# Designing an antibody Fv against a HicB family antitoxin

A tryptophan sits on a strand of our target, a HicB family antitoxin from an Acidobacteriota toxin-antitoxin system. The site it belongs to also takes in acidic loops and a partly hydrophobic helix.

Target sequence: MEYKGFNAKVEYSADDEVFWGRLLGVDDIVTFEGKSVRELKRSMKDSVEFYLDICSRAGQEPRKKFSGKLLLRLTPELHAEIAKAAEASGQSINEWSKRVFQQAVKG

Starting antibody: VH: QVQLVQSGAEVKKPGASVKVSCKASGYISLLLDIHWVRQAPGQGLEWMGRIAPLYGRIKYAPRLQDRVTMTRDTSTSTVYMELSSLRSEDTAVYYCASRWKGEVYWGQGTTVTVSS VL: DVVMTQSPLSLPVTLGQPASISCKSSQSIVDSFGFTDLNWFQQRPGQSPRRLIYQVSNRAPGVPDRFSGSGSGTDFTLKISRVEAEDVGVYYCLQVSHFRMLFGQGTRLEIK

The predicted pose of the binder on its target:
């Protein structure tokens, strides 16, 4: 499910006899529910609108922010292999790793 | 930060009702799920029910569903829990609690004493 | 129904020694989003619950680093590396979901 560029993952709870969902890509926990697909979609829309309003009033960015910096903990063996591959390609470890990550994300 | 402020202590007779309030901080209260939890003297914690975010759909613990009523006043950011037909075993500290940013926040507790 | 079971229920500890508390769920509490909202709380006599650990392993603000949480799936652990006199109280694990809170029975930590 999507609304205004927000995605949600949705489940049916048999024990509670209701559909429910959670917003993805936000730092806060924002959940919603509905007994039908129509109610669930409306609940999502209203949850997103209310969350955006809260963020606006608080001066908070509603979507997760990423610094672009990523720290990885690797085995010494893997670290050496990456360094070798980067050198062979004429790239820094950072440049080599970014290319590999870009390819993996695009699948 | 979430702050949950509850109403003061109550002393009640058997058969009466008690209504406890929980005021959530600020405008974010509509995104908060509010749970009610009680603790009898020397006992563990018992979940009583919760009000869902936004539209406030309510789930009651099956053991209590015949005697508990929960309501929300969105204009005051306040949730209420009312327990009717009180018995001596309902003597407990009653807490409201909510999850925000992965953490669980607790009200200060409301002591309800049921005695003849 | 998911049940949260703590062990031990009573934990006498010598000052300065480590303590470990187990919390087990009757089935996996990892949600379909990949999150595990397993919390630990301390309750001192006559006080409301104090946050310790959230989402398995994150210390709440102001919690000393001698407290740590770990685990996955159904098995979770709270550790205190060196018990201090102020650590006396009852410790609870708590699973939080969209629908409800589920509590362990509590573990009473006492100084020998």
């Amino acid at each position: 499910m999507e609304y205004k560029g927000f995605n949600a993952k949705v489940e049916y709870s048999a024990d509670d006899e209701v559909f429910w969902g959670r917003l993805l890509g936000v730092d806060d926990i924002v959940t919603f529910e509905g007994k039908s697909v129509r109610e669930l979609k409306r609940s999502m829309k209203d949850s997103v609108e209310f969350y955006l309003d809260i963020c606006s009033r608080a001066g908070q960015e509603p979507r997760k922010k990423f610094s672009g910096k990523l720290l990885l903990r690797l085995t010494p063996e893997l670290h050496a292999e990456i360094a070798k591959a980067a050198e062979a390609s004429g790239q820094s470890i950072n440049e080599w790793s970014k290319r590999v990550f870009q390819q993996a994300v695009k699948g | 930060q979430v702050q949950l402020v509850q109403s003061g202590a109550e002393v009640k007779k058997p058969g009466a009702s008690v209504k406890v309030s929980c005021k959530a901080s600020g405008y974010i209260s509509l995104l908060l799920d509010i749970h009610w939890v009680r603790q009898a003297p020397g006992q563990g914690l018992e979940w009583m029910g919760r009000i869902a975010p936004l539209y406030g759909r309510i789930k009651y613990a099956p053991r209590l569903q015949d005697r508990v009523t929960m309501t929300r006043d969105t204009s005051t950011s306040t949730v209420y829990m009312e327990l009717s037909s009180l018995r001596s075993e309902d003597t407990a500290v009653y807490y409201c609690a909510s999850r925000w940013k992965g953490e669980v926040y607790w009200g200060q507790g409301t002591t309800v004493t049921v005695s003849s | 129904d998911v049940v949260m079971t703590q062990s031990p229920l009573s934990l006498p500890v010598t000052l300065g020694q480590p303590a470990s508390i187990s919390c087990k769920s009757s089935q996996s509490i990892v949600d379909s989003f990949g999150f595990t909202d397993l919390n630990w709380f301390q309750q001192r006599p006559g006080q409301s619950p104090r946050r310790l650990i959230y989402q398995v392993s994150n210390r709440a603000p102001g919690v000393p680093d001698r407290f740590s949480g770990s685990g996955s799936g159904t098995d979770f652990t709270l550790k205190i590396s060196r018990v201090e006199a102020e650590d006396v109280g009852v410790y609870y694990c708590l699973q939080v979901s969209h629908f409800r809170m589920l509590f362990g029975q509590g573990t009473r930590l006492e100084i020998k």

Antibody residues carry HC or LC, for heavy or light chain, and unprefixed residues are the target's. Numbering runs sequentially along each chain. Every structure here is computed, and every effect comes from a model's rating of the interface, with nothing measured. Each variant is built on and compared with the incumbent, the best design so far.

1. How would you rate HC L31Y, HC K59H and HC R99M for affinity: positive, negative or null? Result: negative, by prediction. HC L31 lies against V30, F50, Y51 and I54, whereas tyrosine reaches only F50, suggesting that it fits this hydrophobic patch poorly. HC H59 still meets D16, but HC M99 gives up I29, so the blame may be shared. The starting design remains the incumbent.

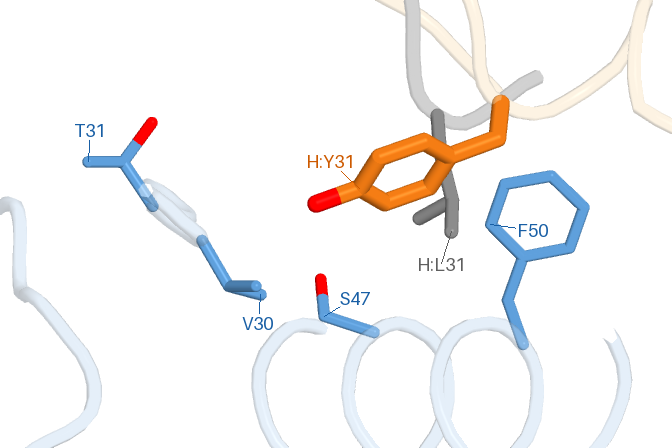
HC L31Y near target V30, T31, S47 and F50, with the old binder laid onto the new pose, the old side chain gray, the new orange and target residues blue. Throughout, dashed lines are the polar contacts of just the one model drawn; the text counts only contacts that most of the models share.

2. What do HC R57E, LC H98Y and LC F99H do to the strength of the complex? Result: they are predicted to weaken it greatly. In the incumbent, HC R57 forms a salt bridge with E33, LC H98 hydrogen-bonds to E33, and LC F99 rests on S13, D16, V18 and W20. The variant cannot be placed reliably, so repulsion between the new glutamate and E33 is only a guess. We discard it.

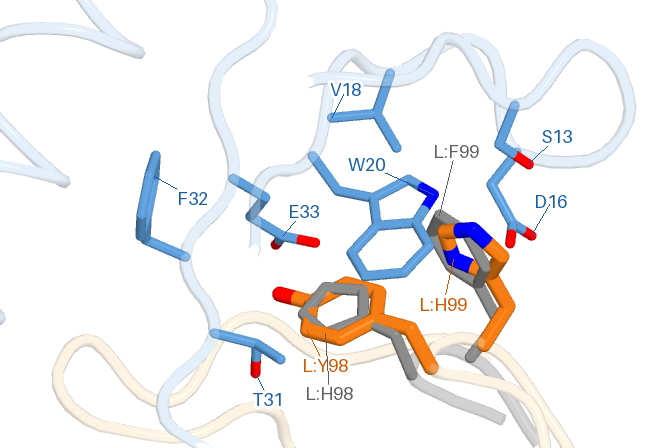
LC F99H and LC H98Y with target S13, D16, V18, W20 and E33.

3. Would you categorise LC D31N with LC H98K as affinity-enhancing, affinity-reducing or affinity-neutral? Result: affinity-neutral, as modelled. The lysine keeps W20 and T31, turns the hydrogen bond with E33 into a salt bridge and reaches F32. LC position 31 makes no lasting contact either way. Losses elsewhere, including HC L31 against Y51, may offset the gains. The incumbent stays.

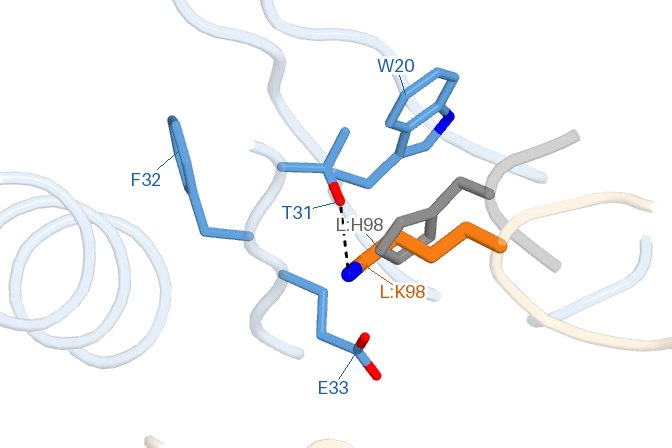
LC H98K beside target W20, T31, F32 and E33.

4. Does the variant with HC Y27L, HC Y55F and LC F99Y hold the target more tightly? Result: seemingly not; its predicted grip loosens. HC position 27 trades I54 and target R57 for A58. HC F55 lacks the hydroxyl to bond with D46, and LC Y99 leaves S13 and W20 while meeting E33. Any of these could matter, and we keep none.

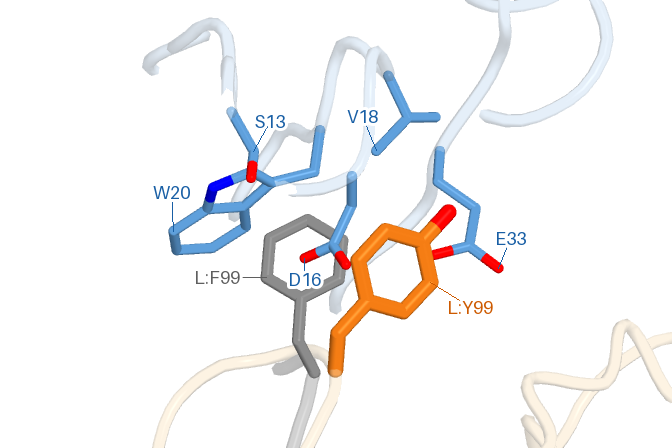
LC F99Y among target S13, D16, V18, W20 and E33.

5. Are HC Y27W, HC R57Q and LC F99Y positive, negative or null for affinity? Result: strongly negative, the model predicts. The replaced residues supplied contacts with I54, E33 and W20 respectively, so the edits disturb several parts of the site at once. No trustworthy structure emerges to show what goes amiss, and the incumbent stands.

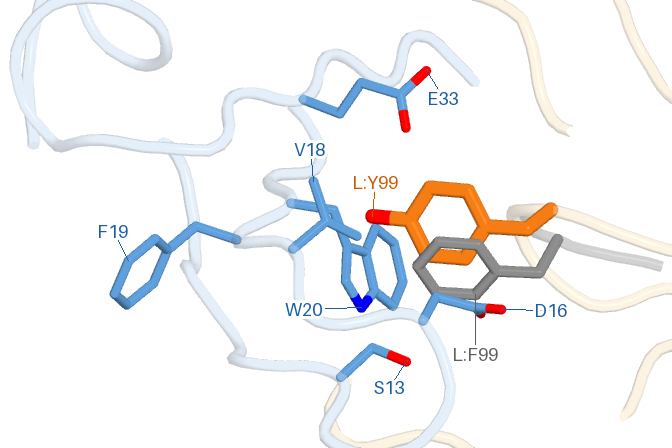
LC F99Y with target S13, D16, V18, F19, W20 and E33.

6. What happens to the strength of the complex with HC I28F, HC P53Y and LC F99N? Result: it is computed to weaken. Neither HC position engages the target much, before or after. LC N99 hydrogen-bonds to D16 but abandons V18 and W20, while neighbouring LC H98 loses T31 and E33. A small amide is probably a poor substitute for a ring on this nonpolar surface. The edits are dropped.

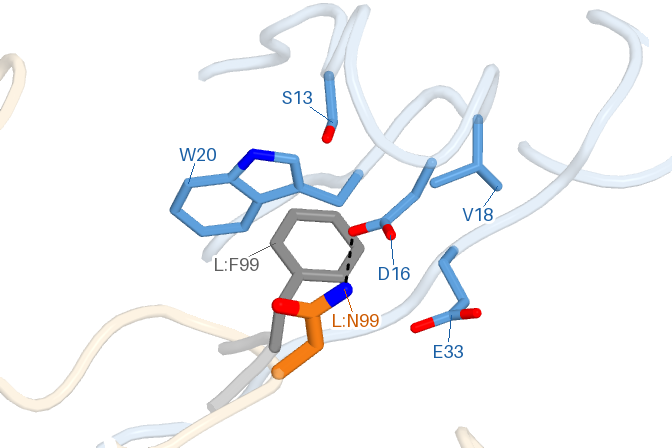
LC F99N near target S13, D16, V18, W20 and E33.

7. Is the pair HC Y55Q and HC R57H affinity-enhancing, affinity-reducing or affinity-neutral? Result: affinity-enhancing, by prediction. Where tyrosine bonded to D46, glutamine hydrogen-bonds to S43, its backbone and S47; an amide both donates and accepts, which suits serines. HC H57 exchanges the E33 salt bridge for a bond to that residue's backbone and removes a positive charge from beside K35. Either edit may help, and both enter the new incumbent.

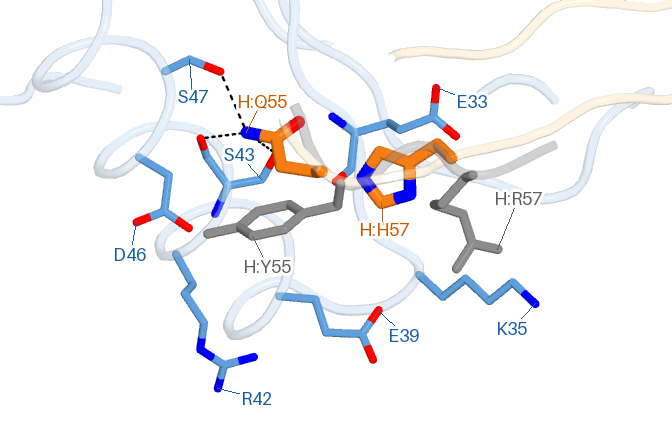
HC R57H and HC Y55Q with target E33, K35, S43, D46 and S47.

8. Does a variant carrying HC R50W, LC F33W and LC F99L hold on more tightly? Result: seemingly not; its modelled grip loosens sharply. The edits remove the HC R50 salt bridge to E33, enlarge the ring lying on K9, R22 and L24, and take away the ring on W20. Without a dependable pose, we cannot tell which matters most. The incumbent is unchanged.

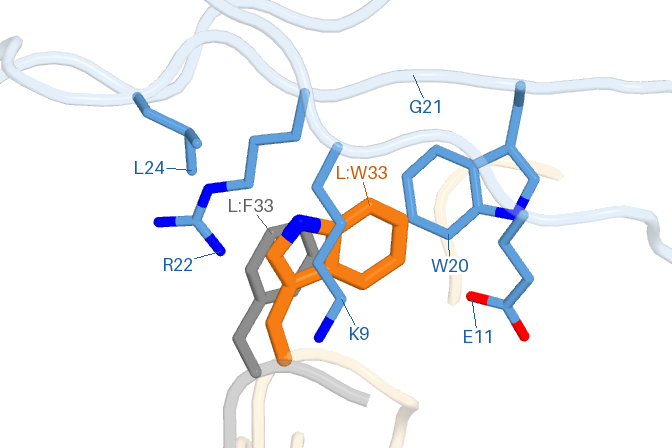
LC F33W near target K9, E11, W20, R22 and L24.

9. How do you rate HC R50S with HC G102P for affinity? Result: negative, according to the prediction. Proline settles against I29, which glycine only grazed, but serine cannot replace the salt bridge to E33. Although HC K59 takes up that pairing, HC Y27 loses D28, A58 and Q60. The losses apparently outweigh the gains, and neither edit is kept.

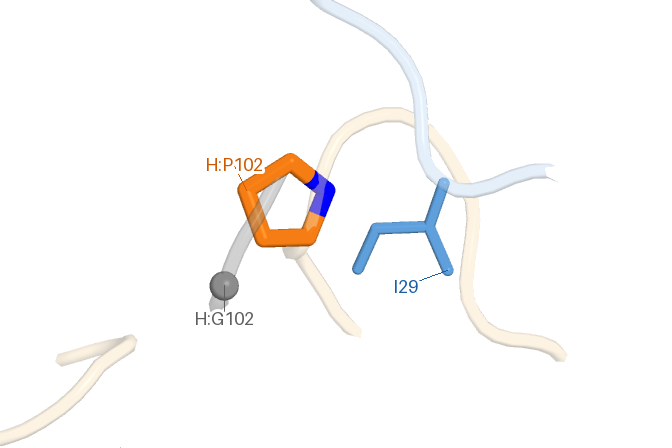
HC G102P beside target I29.

10. What do HC I28T, HC R99E and HC K101R do to the complex? Result: they weaken it considerably in the model. HC R101 forms a salt bridge with D28, where lysine lay against D27. But HC T28 retains little contact with D28, and HC E99 little with I29. A glutamate may be unwelcome near this acidic loop, though the contacts hardly explain so large a drop. We keep the incumbent.

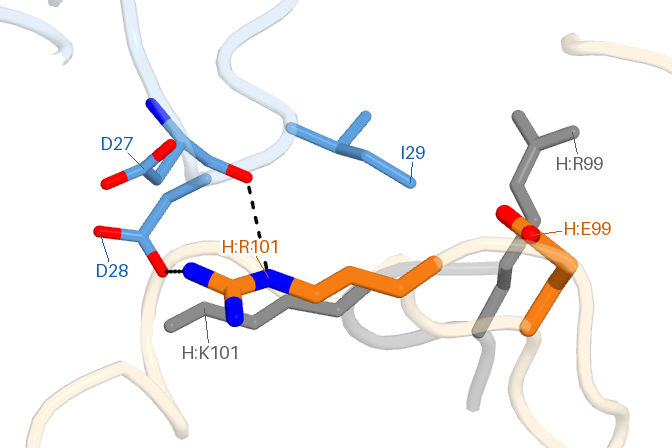
HC K101R and HC R99E with target D27, D28 and I29.

11. Which category fits HC L30G, HC R50K and LC F35E: enhancing, reducing or neutral? Result: affinity-enhancing, as computed. LC E35 makes a salt bridge with R22, where phenylalanine had no stable partner, and HC K50 preserves the bridge to E33. LC F33 also gains W20. These plausibly outweigh HC G30 nearly leaving F50 and HC H57 losing its backbone bond. This variant becomes the incumbent.

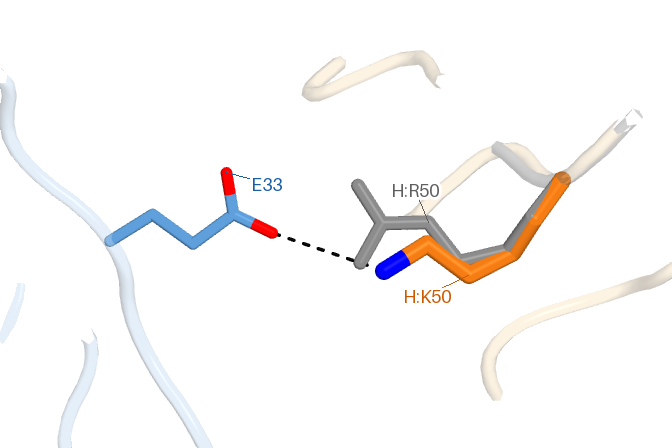
HC R50K beside target E33.

12. Is the target held more tightly after HC I28N, HC P53L and HC W100S? Result: seemingly yes; the predicted grip tightens. Isoleucine leaned on D28 and Y51, whereas asparagine offers D28 a hydrogen bond, a likelier match for a carboxylate. HC L53 and HC S100 make no lasting contact, and their predecessors made little or none. Elsewhere HC Y27 gains I54, HC L31 gains D28 and HC L54 gains S47, so the loops may sit better. All three edits carry forward.

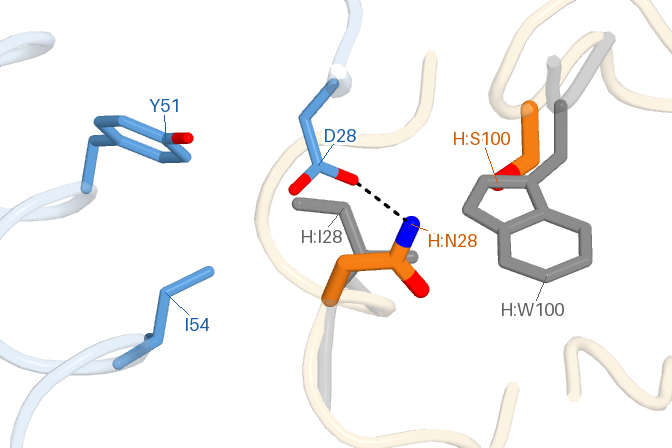
HC I28N and HC W100S with target D28, Y51 and I54.

13. Positive, negative or null for affinity: where do HC Y27A, HC L54I and LC D31V fall? Result: negative, the model expects. Alanine forfeits the tyrosine's hydrogen bonds to D28 and Q60 and its contacts with I54 and A58, which HC N28 only partly takes over. That seems the likeliest cause, since HC I54 keeps S47 and F50, and LC D31 merely brushed R22. The incumbent stays.

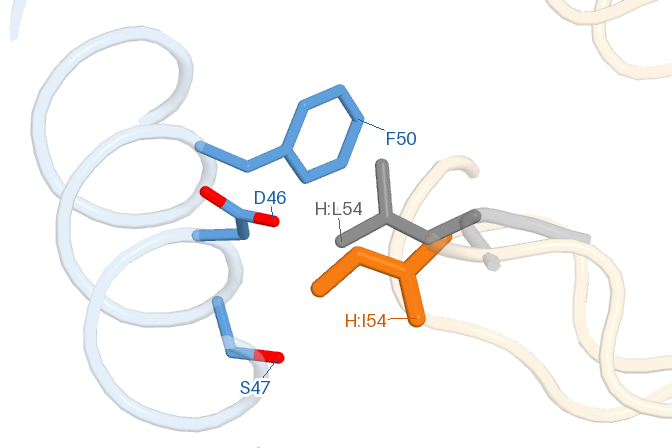
HC L54I near target D46, S47 and F50.

14. How does the strength of the complex respond to HC K101S, LC S32K and LC F99Y? Result: it is predicted to fall. HC S101 only skims D27 and D28, where lysine lay against both. LC K32 loses the hydrogen bond to E11, though it makes a backbone bond with K9. LC Y99 again leaves S13 and W20, perhaps because its hydroxyl is hard to accommodate, and HC K50 loses its bridge to E33. We set the variant aside.

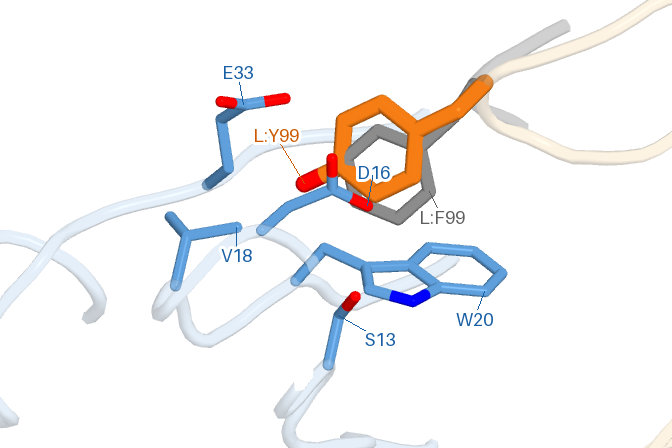
LC F99Y alongside target S13, D16, V18, W20 and E33.

15. How would you categorise HC N28I, HC Q55Y and LC R100T? Result: affinity-reducing, as modelled. The HC edits restore starting residues: isoleucine touches D28 and Y51 without the hydrogen bond, while tyrosine still manages bonds to S43 and S47. LC T100 loses the salt bridge to D16. Lost polar partners for the aspartates are a reasonable explanation, although no edit is isolated. Nothing carries forward.

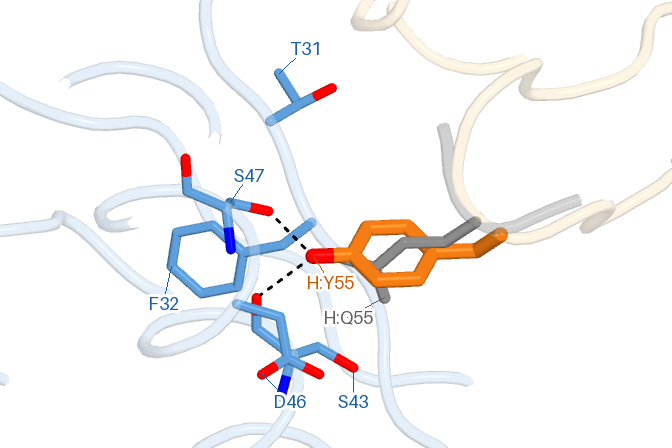
HC Q55Y with target T31, F32, S43, D46 and S47.

16. Does the variant with HC G30R and HC H57I hold on more tightly? Result: seemingly not; its computed grip loosens. Arginine rests on F50, which glycine scarcely reached, and isoleucine meets E33 as histidine did, so the edited residues' contacts do not explain the decline. The cost may be indirect, as HC L54 slips from S47 and HC Q55 sits less closely against S43. The incumbent stands.

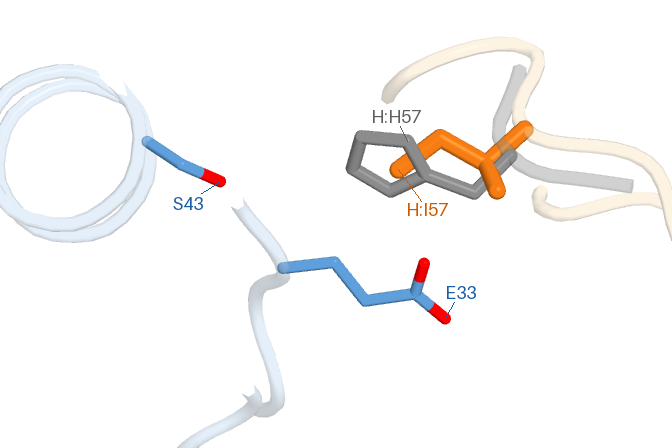
HC H57I near target E33 and S43.

17. What rating for affinity would you give HC Y27T, HC G30N and HC K101F? Result: strongly negative, by prediction. The pose shifts, with HC F101 leaving D27 and D28 for V30, F50, Y51 and I54, while HC L31 loses V30. HC T27 lacks the bonds to D28 and Q60, HC N30 finds no partner, and HC D33 comes near the like-charged E33. The new ring may compete with HC L31 for the hydrophobic patch. We drop these edits.

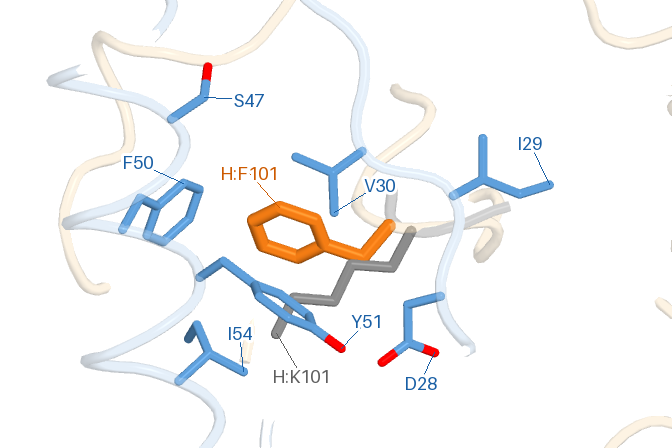
HC K101F with target D28, V30, F50, Y51 and I54, the old binder laid onto the new pose.

The best design overall is variant 12, whose interface is confidently modelled and predicted to be far better than the starting one. It carries HC I28N, HC L30G, HC R50K, HC P53L, HC Y55Q, HC R57H, HC W100S and LC F35E.

Final sequence: VH: QVQLVQSGAEVKKPGASVKVSCKASGYNSGLLDIHWVRQAPGQGLEWMGKIALLQGHIKYAPRLQDRVTMTRDTSTSTVYMELSSLRSEDTAVYYCASRSKGEVYWGQGTTVTVSS VL: DVVMTQSPLSLPVTLGQPASISCKSSQSIVDSFGETDLNWFQQRPGQSPRRLIYQVSNRAPGVPDRFSGSGSGTDFTLKISRVEAEDVGVYYCLQVSHFRMLFGQGTRLEIK

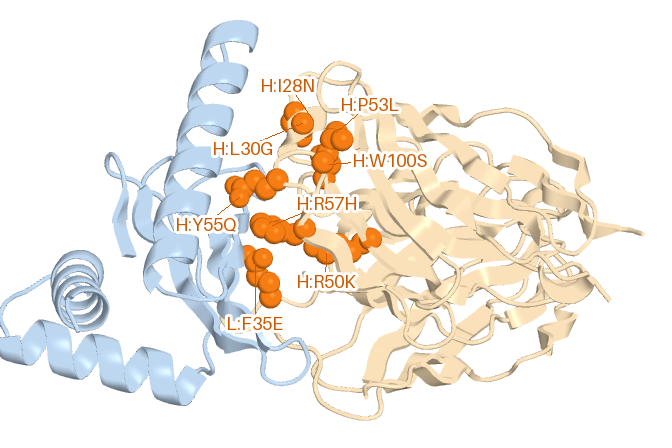
The final complex, with the target pale blue, the binder pale orange and side chains that differ from the start as orange spheres.

So what does this target want from a binder? Because the edits came in groups, each preference is an inference. On the strands, the predictions favor phenylalanine at LC 99 against V18 and W20, and at LC 33 against K9, R22 and L24. Along the helix and adjoining loops, they favor leucine at HC 31 for the hydrophobic patch, tyrosine at HC 27 to span D28 and Q60, and amides at HC 28 and HC 55 to bond with D28, S43 and S47. They also favor complementary charges: lysine or arginine at HC 50 for E33, arginine at LC 100 for D16, lysine at HC 101 beside D27 and D28, and glutamate at LC 35 for R22.

The predictions argue against replacing LC F99, even with tyrosine, against shrinking HC Y27, and against stripping positive charge from residues that face the target's acids. They give no encouragement to extra aromatic bulk at HC 31, HC 50 or HC 101, whereas small residues appear acceptable at HC 30 and HC 100.